# Side-chain changes in a nanobody against a Porphyromonas DUF4286 protein

The starting design was a 121-residue nanobody modelled against a DUF4286 domain-containing protein from Porphyromonas.

Target sequence: MKGYLYNVTISGDRSCSDDLLYYVEHRLFPAWSEREGWSAAKLLRIPTPVEDGVSVALQFELASPALLEGFELIEDPLVTRVLELYGERVGFFPTLMEIIGR

Starting nanobody: QGQLVESGGGLVQPGGSLRLSCADAGDTFSRLAMAWYRQAPGKERELVARIINEDLIGYADFVKGRFTISRDNAKSTLYLQMNSLKPEDTAMYYCARSEELTLREGAFDYWGQGTRVTVSA

Structure prediction before any mutation:
């Protein structure tokens, strides 16, 4: 099956790693997993040294890029809440990829 | 890539004002965070201001309330209102954007050509 993978990598420095991971796991990921057309949800931790903080990836399969219409990271209240709380200590990196093999 | 085009620079007297604009023709996935940088002759490029939205803005200490960054997503335009200009504000001003949604300084890797601001009598 062909489709698209929407990946959002979220990073946080050492000072907010535990809080960020808890928030992502219990608030952000569940909410995004309920979006219509966002399927095969995965929450992944990218192995990094503890002193470098935390990196996680939220992944969703989409049948079409059109399923991102109306979704803007910059305007998502759950995303902006994290940025308000942690400022420069966190970042979000979205990547949309076409699945060309399995 | 990156169709960032700055305008609004010019010659102005000390105490004057200028409004810089930056038209961003990039796609929506590359317009997550935006910033203004400046570079005076013989100096390193430095951050002036950065913005995600109206509630998530950062300014360099030297700005001291004189400049205001804003963005209009409907017009794909970033602004810098500069008031109370001083001779030391003379520099090339650059618009920048990031593919990362962050306020971190080092995340801005896409730059325009710049617009010149000269503050002198």
């Amino acid at each position: 099956m062909k489709g698209y993978l929407y990946n959002v990598t979220i990073s946080g420095d050492r000072s907010c790693s535990d809080d960020l991971l808890y928030y992502v796991e219990h608030r952000l990921f569940p909410a995004w997993s309920e979006r219509e057309g966002w399927s095969a949800a995965k929450l992944l931790r990218i192995p990094t040294p503890v002193e470098d903080g935390v990196s996680v990836a939220l992944q969703f399969e989409l049948a079409s890029p059109a399923l991102l219409e109306g979704f803007e990271l910059i305007e998502d209240p759950l995303v902006t809440r994290v940025l308000e709380l942690y400022g420069e200590r966190v970042g979000f990196f979205p990547t949309l990829m076409e699945i060309i093999g399995r | 890539q990156g169709q960032l085009v700055e305008s609004g620079g010019g010659l102005v007297q000390p105490g004057g004002s200028l409004r810089l604009s930056c038209a961003d023709a990039g796609d929506t996935f590359s317009r997550l965070a935006m910033a203004w940088y400046r570079q005076a002759p013989g100096k390193e490029r430095e951050l002036v201001a950065r913005i995600i939205n109206e509630d998530l803005i950062g300014y360099a200490d030297f700005v001291k309330g004189r400049f205001t960054i804003s963005r209009d997503n409907a017009k794909s335009t970033l602004y810098l209102q500069m008031n109370s200009l001083k001779p030391e504000d003379t520099a090339m001003y650059y618009c920048a954007r990031s593919e990362e949604l962050t306020l971190r300084e080092g995340a801005f890797d896409y730059w325009g050509q710049g617009t010149r601001v000269t503050v002198s009598a």

Numbering runs sequentially along each chain and follows no antibody scheme. The nanobody's CDR2 loop lay against the target's helices, with Ile52 and Leu56 meeting target Leu83, Asp55 near target Glu84, and Arg50 forming a salt bridge to target Glu88. In CDR3, Leu101 rested against target Leu73, Ile74 and Leu83 and made a backbone hydrogen bond to a target strand at Phe92. From CDR1, Leu32 touched target Pro94.

All structures and binding effects described here were computed, and only experiments could confirm them. Each step altered the best design so far, called the parent sequence, and only changes giving a predicted gain were carried forward.

## 1. p.Asp55Arg

The CDR2 change p.Asp55Arg gave a large predicted gain and entered the parent sequence. Aspartate had held a negative charge beside target Glu84, whereas arginine formed a salt bridge with it and lay against target Thr80. Turning repulsion into attraction probably explained the gain. Elsewhere, binder Leu103 picked up target Gly87 and Glu88, while binder Arg104 lost its hydrogen bond to the backbone of target Val90.

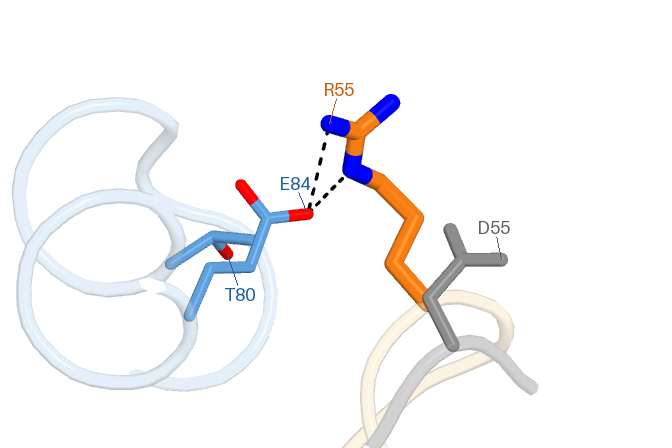
The p.Asp55Arg site, with the old side chain gray, the new one orange, and target Thr80 and Glu84 blue. Each close-up shows one of several predicted models, with close polar atoms joined by dashes; the discussion ignores those that don't recur across predictions.

## 2. p.Leu56Gly

A large predicted loss followed p.Leu56Gly in CDR2. Leucine had covered target Thr80, Leu83 and Glu84, and the variant could not be placed reliably on the target. Glycine presumably removed that packing and may also have loosened the loop.

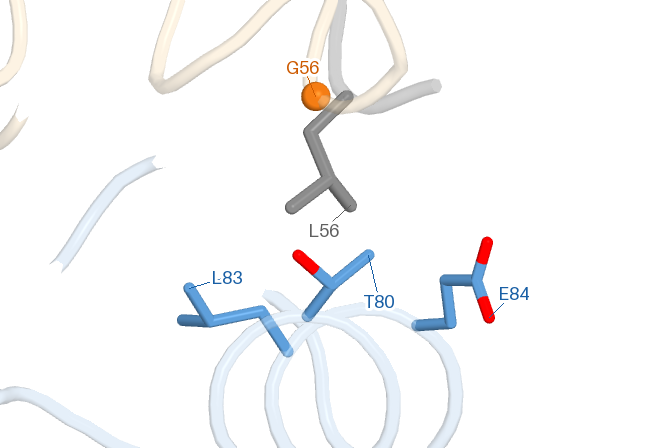
The p.Leu56Gly variant laid onto the parent's pose, with target Thr80, Leu83 and Glu84.

## 3. p.Ile52Met and p.Arg55Asp

Together, p.Ile52Met and p.Arg55Asp in CDR2 caused a large predicted loss. Ile52 had touched target Ile74 and Leu83, and Arg55 had paired with target Glu84, but no dependable complex emerged for the variant. Reversing step 1 probably contributed, leaving methionine's own effect unknown.

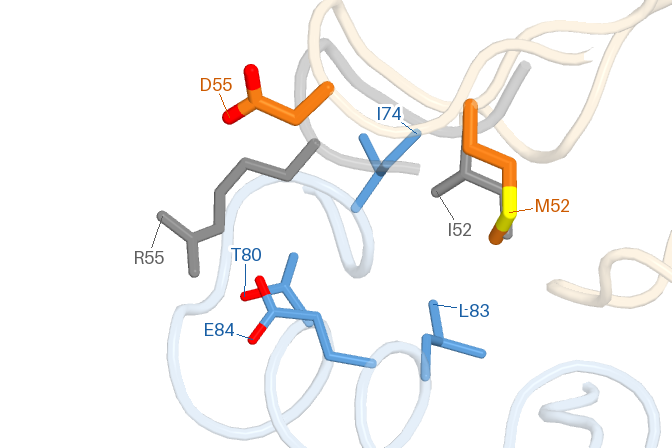
The p.Ile52Met and p.Arg55Asp sites beside target Ile74, Thr80, Leu83 and Glu84.

## 4. p.Gly58Lys

With p.Gly58Lys in CDR2 came a predicted gain, and the lysine was retained. Neither residue touched the target steadily. Binder Arg50 lost its salt bridge to target Glu88, and binder Leu56 parted from target Glu84, so the contacts did not explain the improvement.

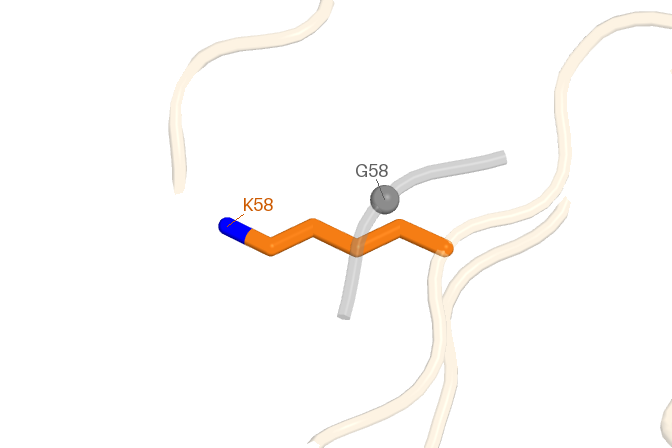
The p.Gly58Lys site, with no target residue near enough to draw.

## 5. p.Asn53Phe

The change p.Asn53Phe in CDR2 produced a large predicted loss. Asparagine had hydrogen-bonded to target Thr80 and the backbone of target Ile74. Phenylalanine's bulky ring can make neither bond, which may be why the variant found no convincing position.

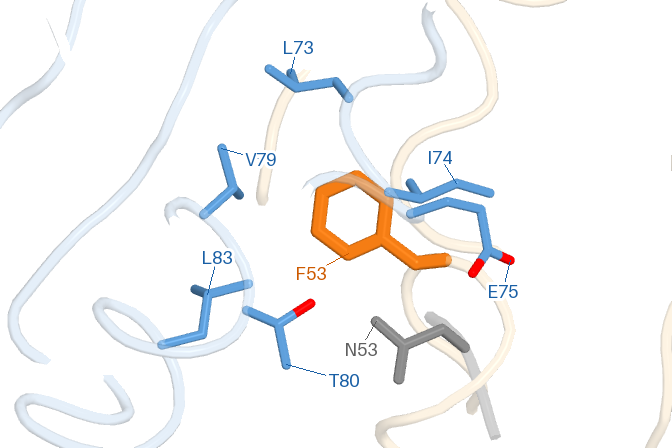
The p.Asn53Phe variant overlaid on the parent's pose, among target residues including Ile74, Glu75 and Thr80.

## 6. p.Asn53Arg

At the same position, p.Asn53Arg also brought a large predicted loss. The binding geometry again became uncertain, although arginine can donate hydrogen bonds. Taken with step 5, this suggested that reaching target Ile74 and Thr80 called for a side chain both short and polar.

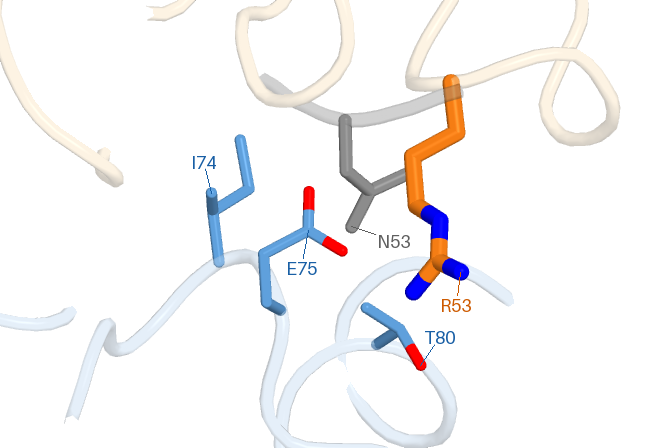
The p.Asn53Arg site with target Ile74, Glu75 and Thr80.

## 7. p.Ile52Leu

The CDR2 change p.Ile52Leu led to a predicted loss. Isoleucine had rested on target Ile74, while leucine met target Leu83 instead. Binder Phe29 and Arg55 lost their packing against target Thr95 and Thr80, respectively, although binder Thr102 gained a hydrogen bond to the backbone of target Val90. Merely moving the side chain's branch point apparently altered how the nanobody sat.

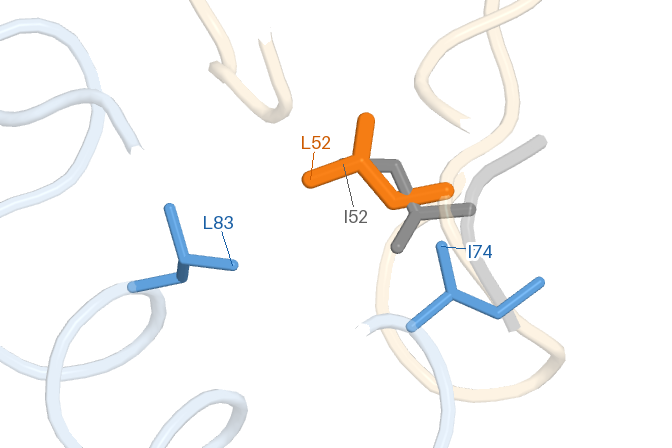
The p.Ile52Leu site beside target Ile74 and Leu83.

## 8. p.Thr28Pro and p.Ile52Val

Combining p.Thr28Pro in CDR1 with p.Ile52Val in CDR2 yielded a predicted gain, and both joined the parent sequence. Valine, branched at the beta carbon like isoleucine, preserved the contact with target Ile74. Position 28 had no lasting target contact before or after, though proline may have stiffened its loop. Neither change could be credited alone.

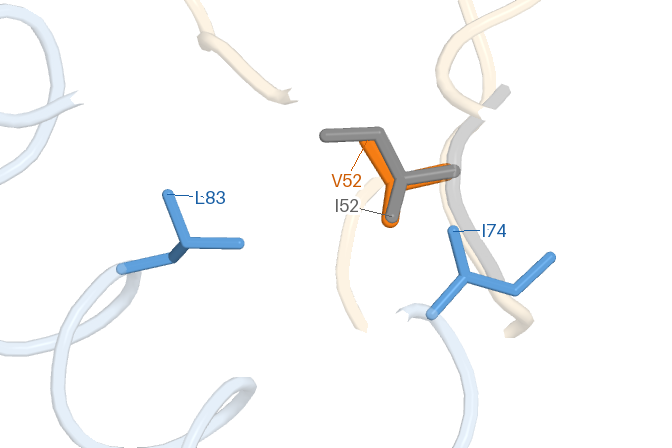
The p.Ile52Val site beside target Ile74 and Leu83.

## 9. p.Leu103Trp

In CDR3, p.Leu103Trp resulted in a large predicted loss. Leucine had fitted against target Leu83, Gly87 and Glu88. Tryptophan kept Gly87 and Glu88 but missed Leu83, and binder Glu100 came away from target Gly91. The broad ring was probably unable to settle where leucine had.

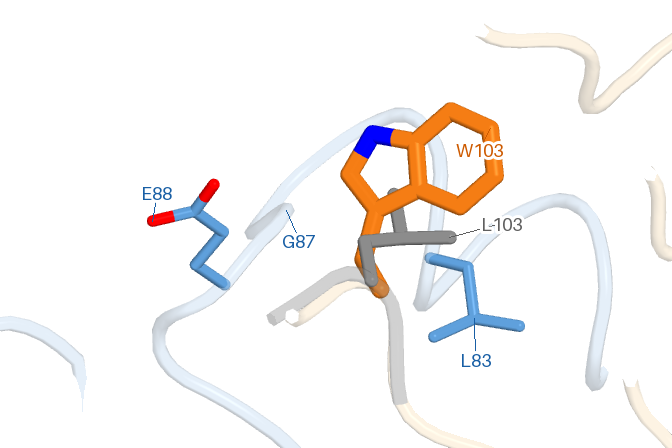
The p.Leu103Trp site with target Leu83, Gly87 and Glu88.

## 10. p.Arg55Lys and p.Arg104Tyr

A predicted loss accompanied p.Arg55Lys in CDR2 and p.Arg104Tyr in CDR3. Lysine still touched target Thr80 but, despite its charge, lacked the salt bridge to target Glu84. Arg104 had lain against target Glu88 and hydrogen-bonded to its backbone, whereas tyrosine only grazed it. Either lost interaction could have mattered, and a new contact between binder Arg71 and target Ile74 evidently did not compensate.

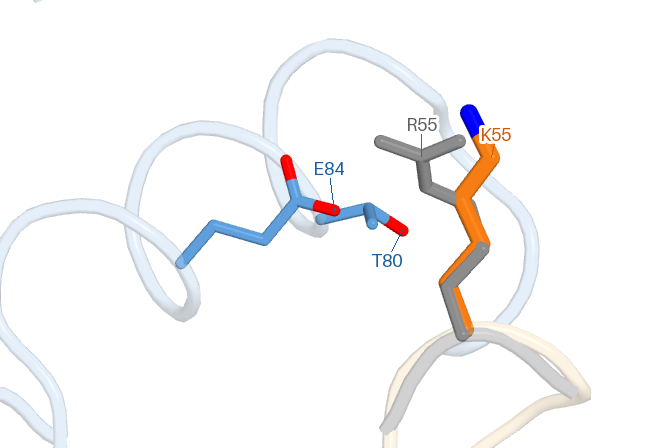
The p.Arg55Lys site with target Thr80 and Glu84.

## 11. p.Phe29Pro and p.Thr102Glu

Pairing p.Phe29Pro in CDR1 with p.Thr102Glu in CDR3 gave a large predicted loss. Phe29 had covered target Leu68 and Leu96, while Thr102 had only brushed target Val90 and Gly91. The variant had no trustworthy placement. Losing the aromatic ring, constraining the backbone or adding charge beside the strand might each have contributed.

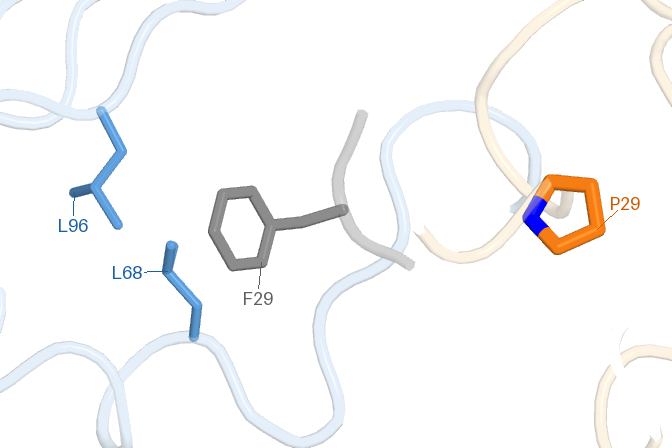
The p.Phe29Pro site laid onto the parent's pose, with target Leu68 and Leu96.

## 12. p.Leu32Asp and p.Leu101Val

The predicted loss was large for p.Leu32Asp in CDR1 with p.Leu101Val in CDR3. The leucines had shared target Leu73 and Ile74, with Leu32 also reaching target Pro94 and Leu101 reaching target Leu83 and Phe92. No clear binding arrangement remained. Aspartate would be costly to bury in this hydrophobic patch, and valine might underfill it, but their effects were not separated.

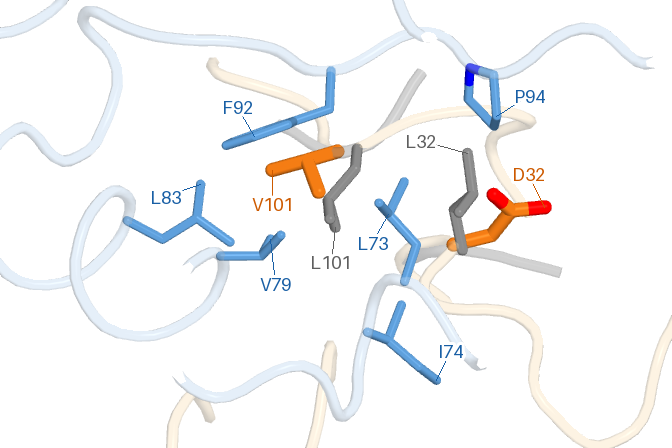
The p.Leu32Asp and p.Leu101Val sites on the parent's pose, with target Leu73, Ile74, Val79, Leu83, Phe92 and Pro94.

## 13. p.Leu103His

Introducing p.Leu103His in CDR3 caused a large predicted loss. Leucine's packing against target Leu83, Gly87 and Glu88 gave way to a poorly defined complex. Since tryptophan had also fared badly, the site seemed to prefer an aliphatic side chain to a flat ring bearing polar atoms.

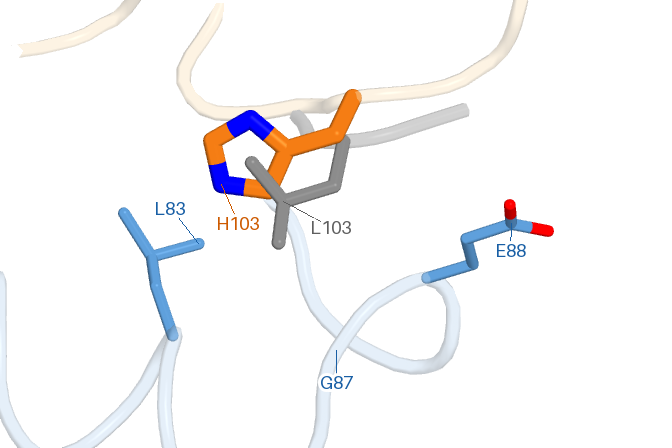
The p.Leu103His variant overlaid on the parent's pose, with target Leu83, Gly87 and Glu88.

## 14. p.Phe29Gly and p.Leu101Met

The changes p.Phe29Gly in CDR1 and p.Leu101Met in CDR3 together produced a large predicted loss. Glycine gave up the contacts with target Leu68 and Leu96. Methionine retained target Leu73, Ile74 and Leu83 and the backbone bond to Phe92, but traded packing against Phe92 for target Val79. Binder Asn53 and Arg55 also lost hold of target Thr80. The missing phenylalanine was a plausible cause, though neither this step nor step 11 isolated it.

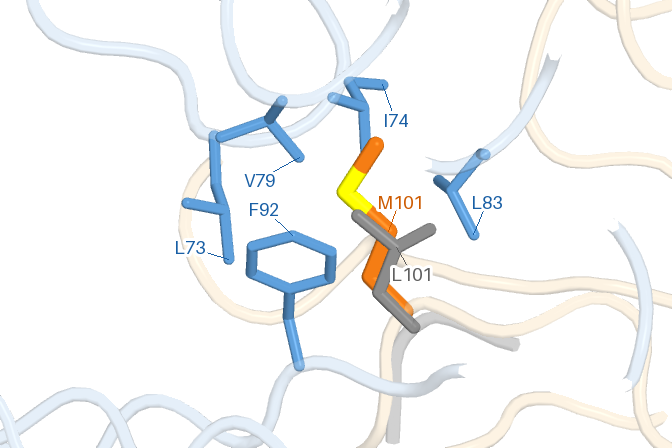
The p.Leu101Met site among target Leu73, Ile74, Val79, Leu83 and Phe92.

## 15. p.Arg55Gly and p.Glu100Arg

A large predicted loss came from p.Arg55Gly in CDR2 with p.Glu100Arg in CDR3. Glycine kept neither the packing against target Thr80 nor the salt bridge to target Glu84, while position 100 shifted from target Gly91 to Phe93. The result was consistent with a role for the salt bridge, although Arg100 may have shared responsibility.

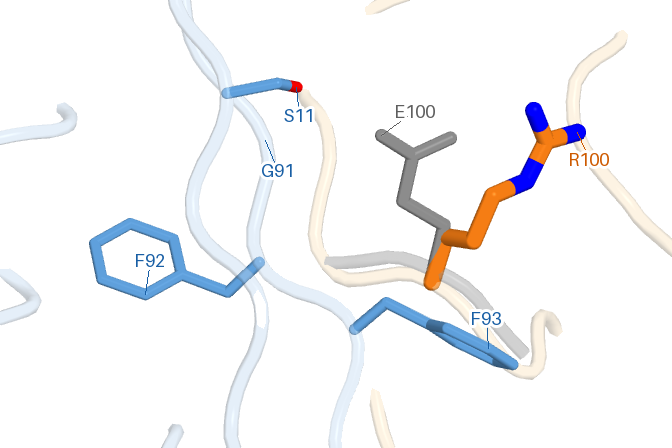
The p.Glu100Arg site with target Ser11, Gly91, Phe92 and Phe93.

## 16. p.Leu56Asp

The CDR2 change p.Leu56Asp brought a large predicted loss. Leucine had leaned on target Leu83, and the variant could not be positioned with confidence. Like glycine in step 2, aspartate probably failed to supply the nonpolar surface needed here, and nearby target Glu84 may have repelled it.

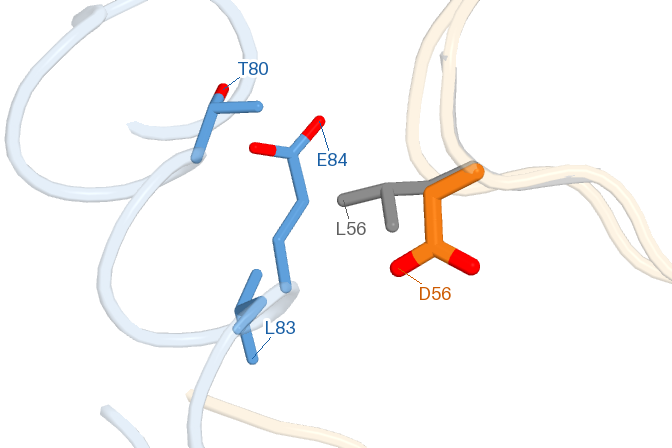
The p.Leu56Asp variant laid onto the parent's pose, with target Thr80, Leu83 and Glu84.

## The resulting design and the target's preferences

The best design was that of step 8, carrying p.Thr28Pro, p.Ile52Val, p.Asp55Arg and p.Gly58Lys. It showed a large predicted gain over the start and a confidently modelled interface.

Final sequence: QGQLVESGGGLVQPGGSLRLSCADAGDPFSRLAMAWYRQAPGKERELVARIVNERLIKYADFVKGRFTISRDNAKSTLYLQMNSLKPEDTAMYYCARSEELTLREGAFDYWGQGTRVTVSA

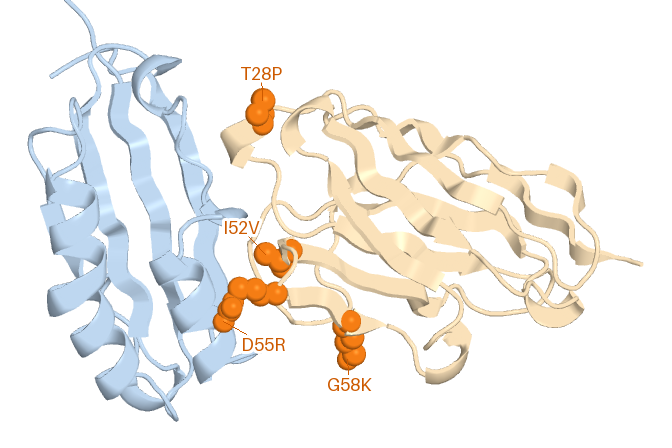
The whole final complex, with the target pale blue, the binder pale orange, and side chains differing from the start as orange spheres.

The predictions favored hydrophobic cover for target Leu73, Ile74 and Leu83, supplied by binder leucines 32, 56, 101 and 103 and a beta-branched residue at 52, with binder Phe29 extending to target Leu68 and Leu96. Evidence for positions 29, 32 and 101 came only from paired changes.

Around that patch, they favored a short hydrogen-bonding asparagine at 53 and an arginine at 55 facing target Glu84. Binder Arg104 against target Glu88 and binder Pro28 had less certain support, and Lys58 helped without a steady contact.

They argued against acidic residues at binder positions 55 and 56, glycine at 56, leucine at 52, long or bulky side chains at 53, and rings at 103.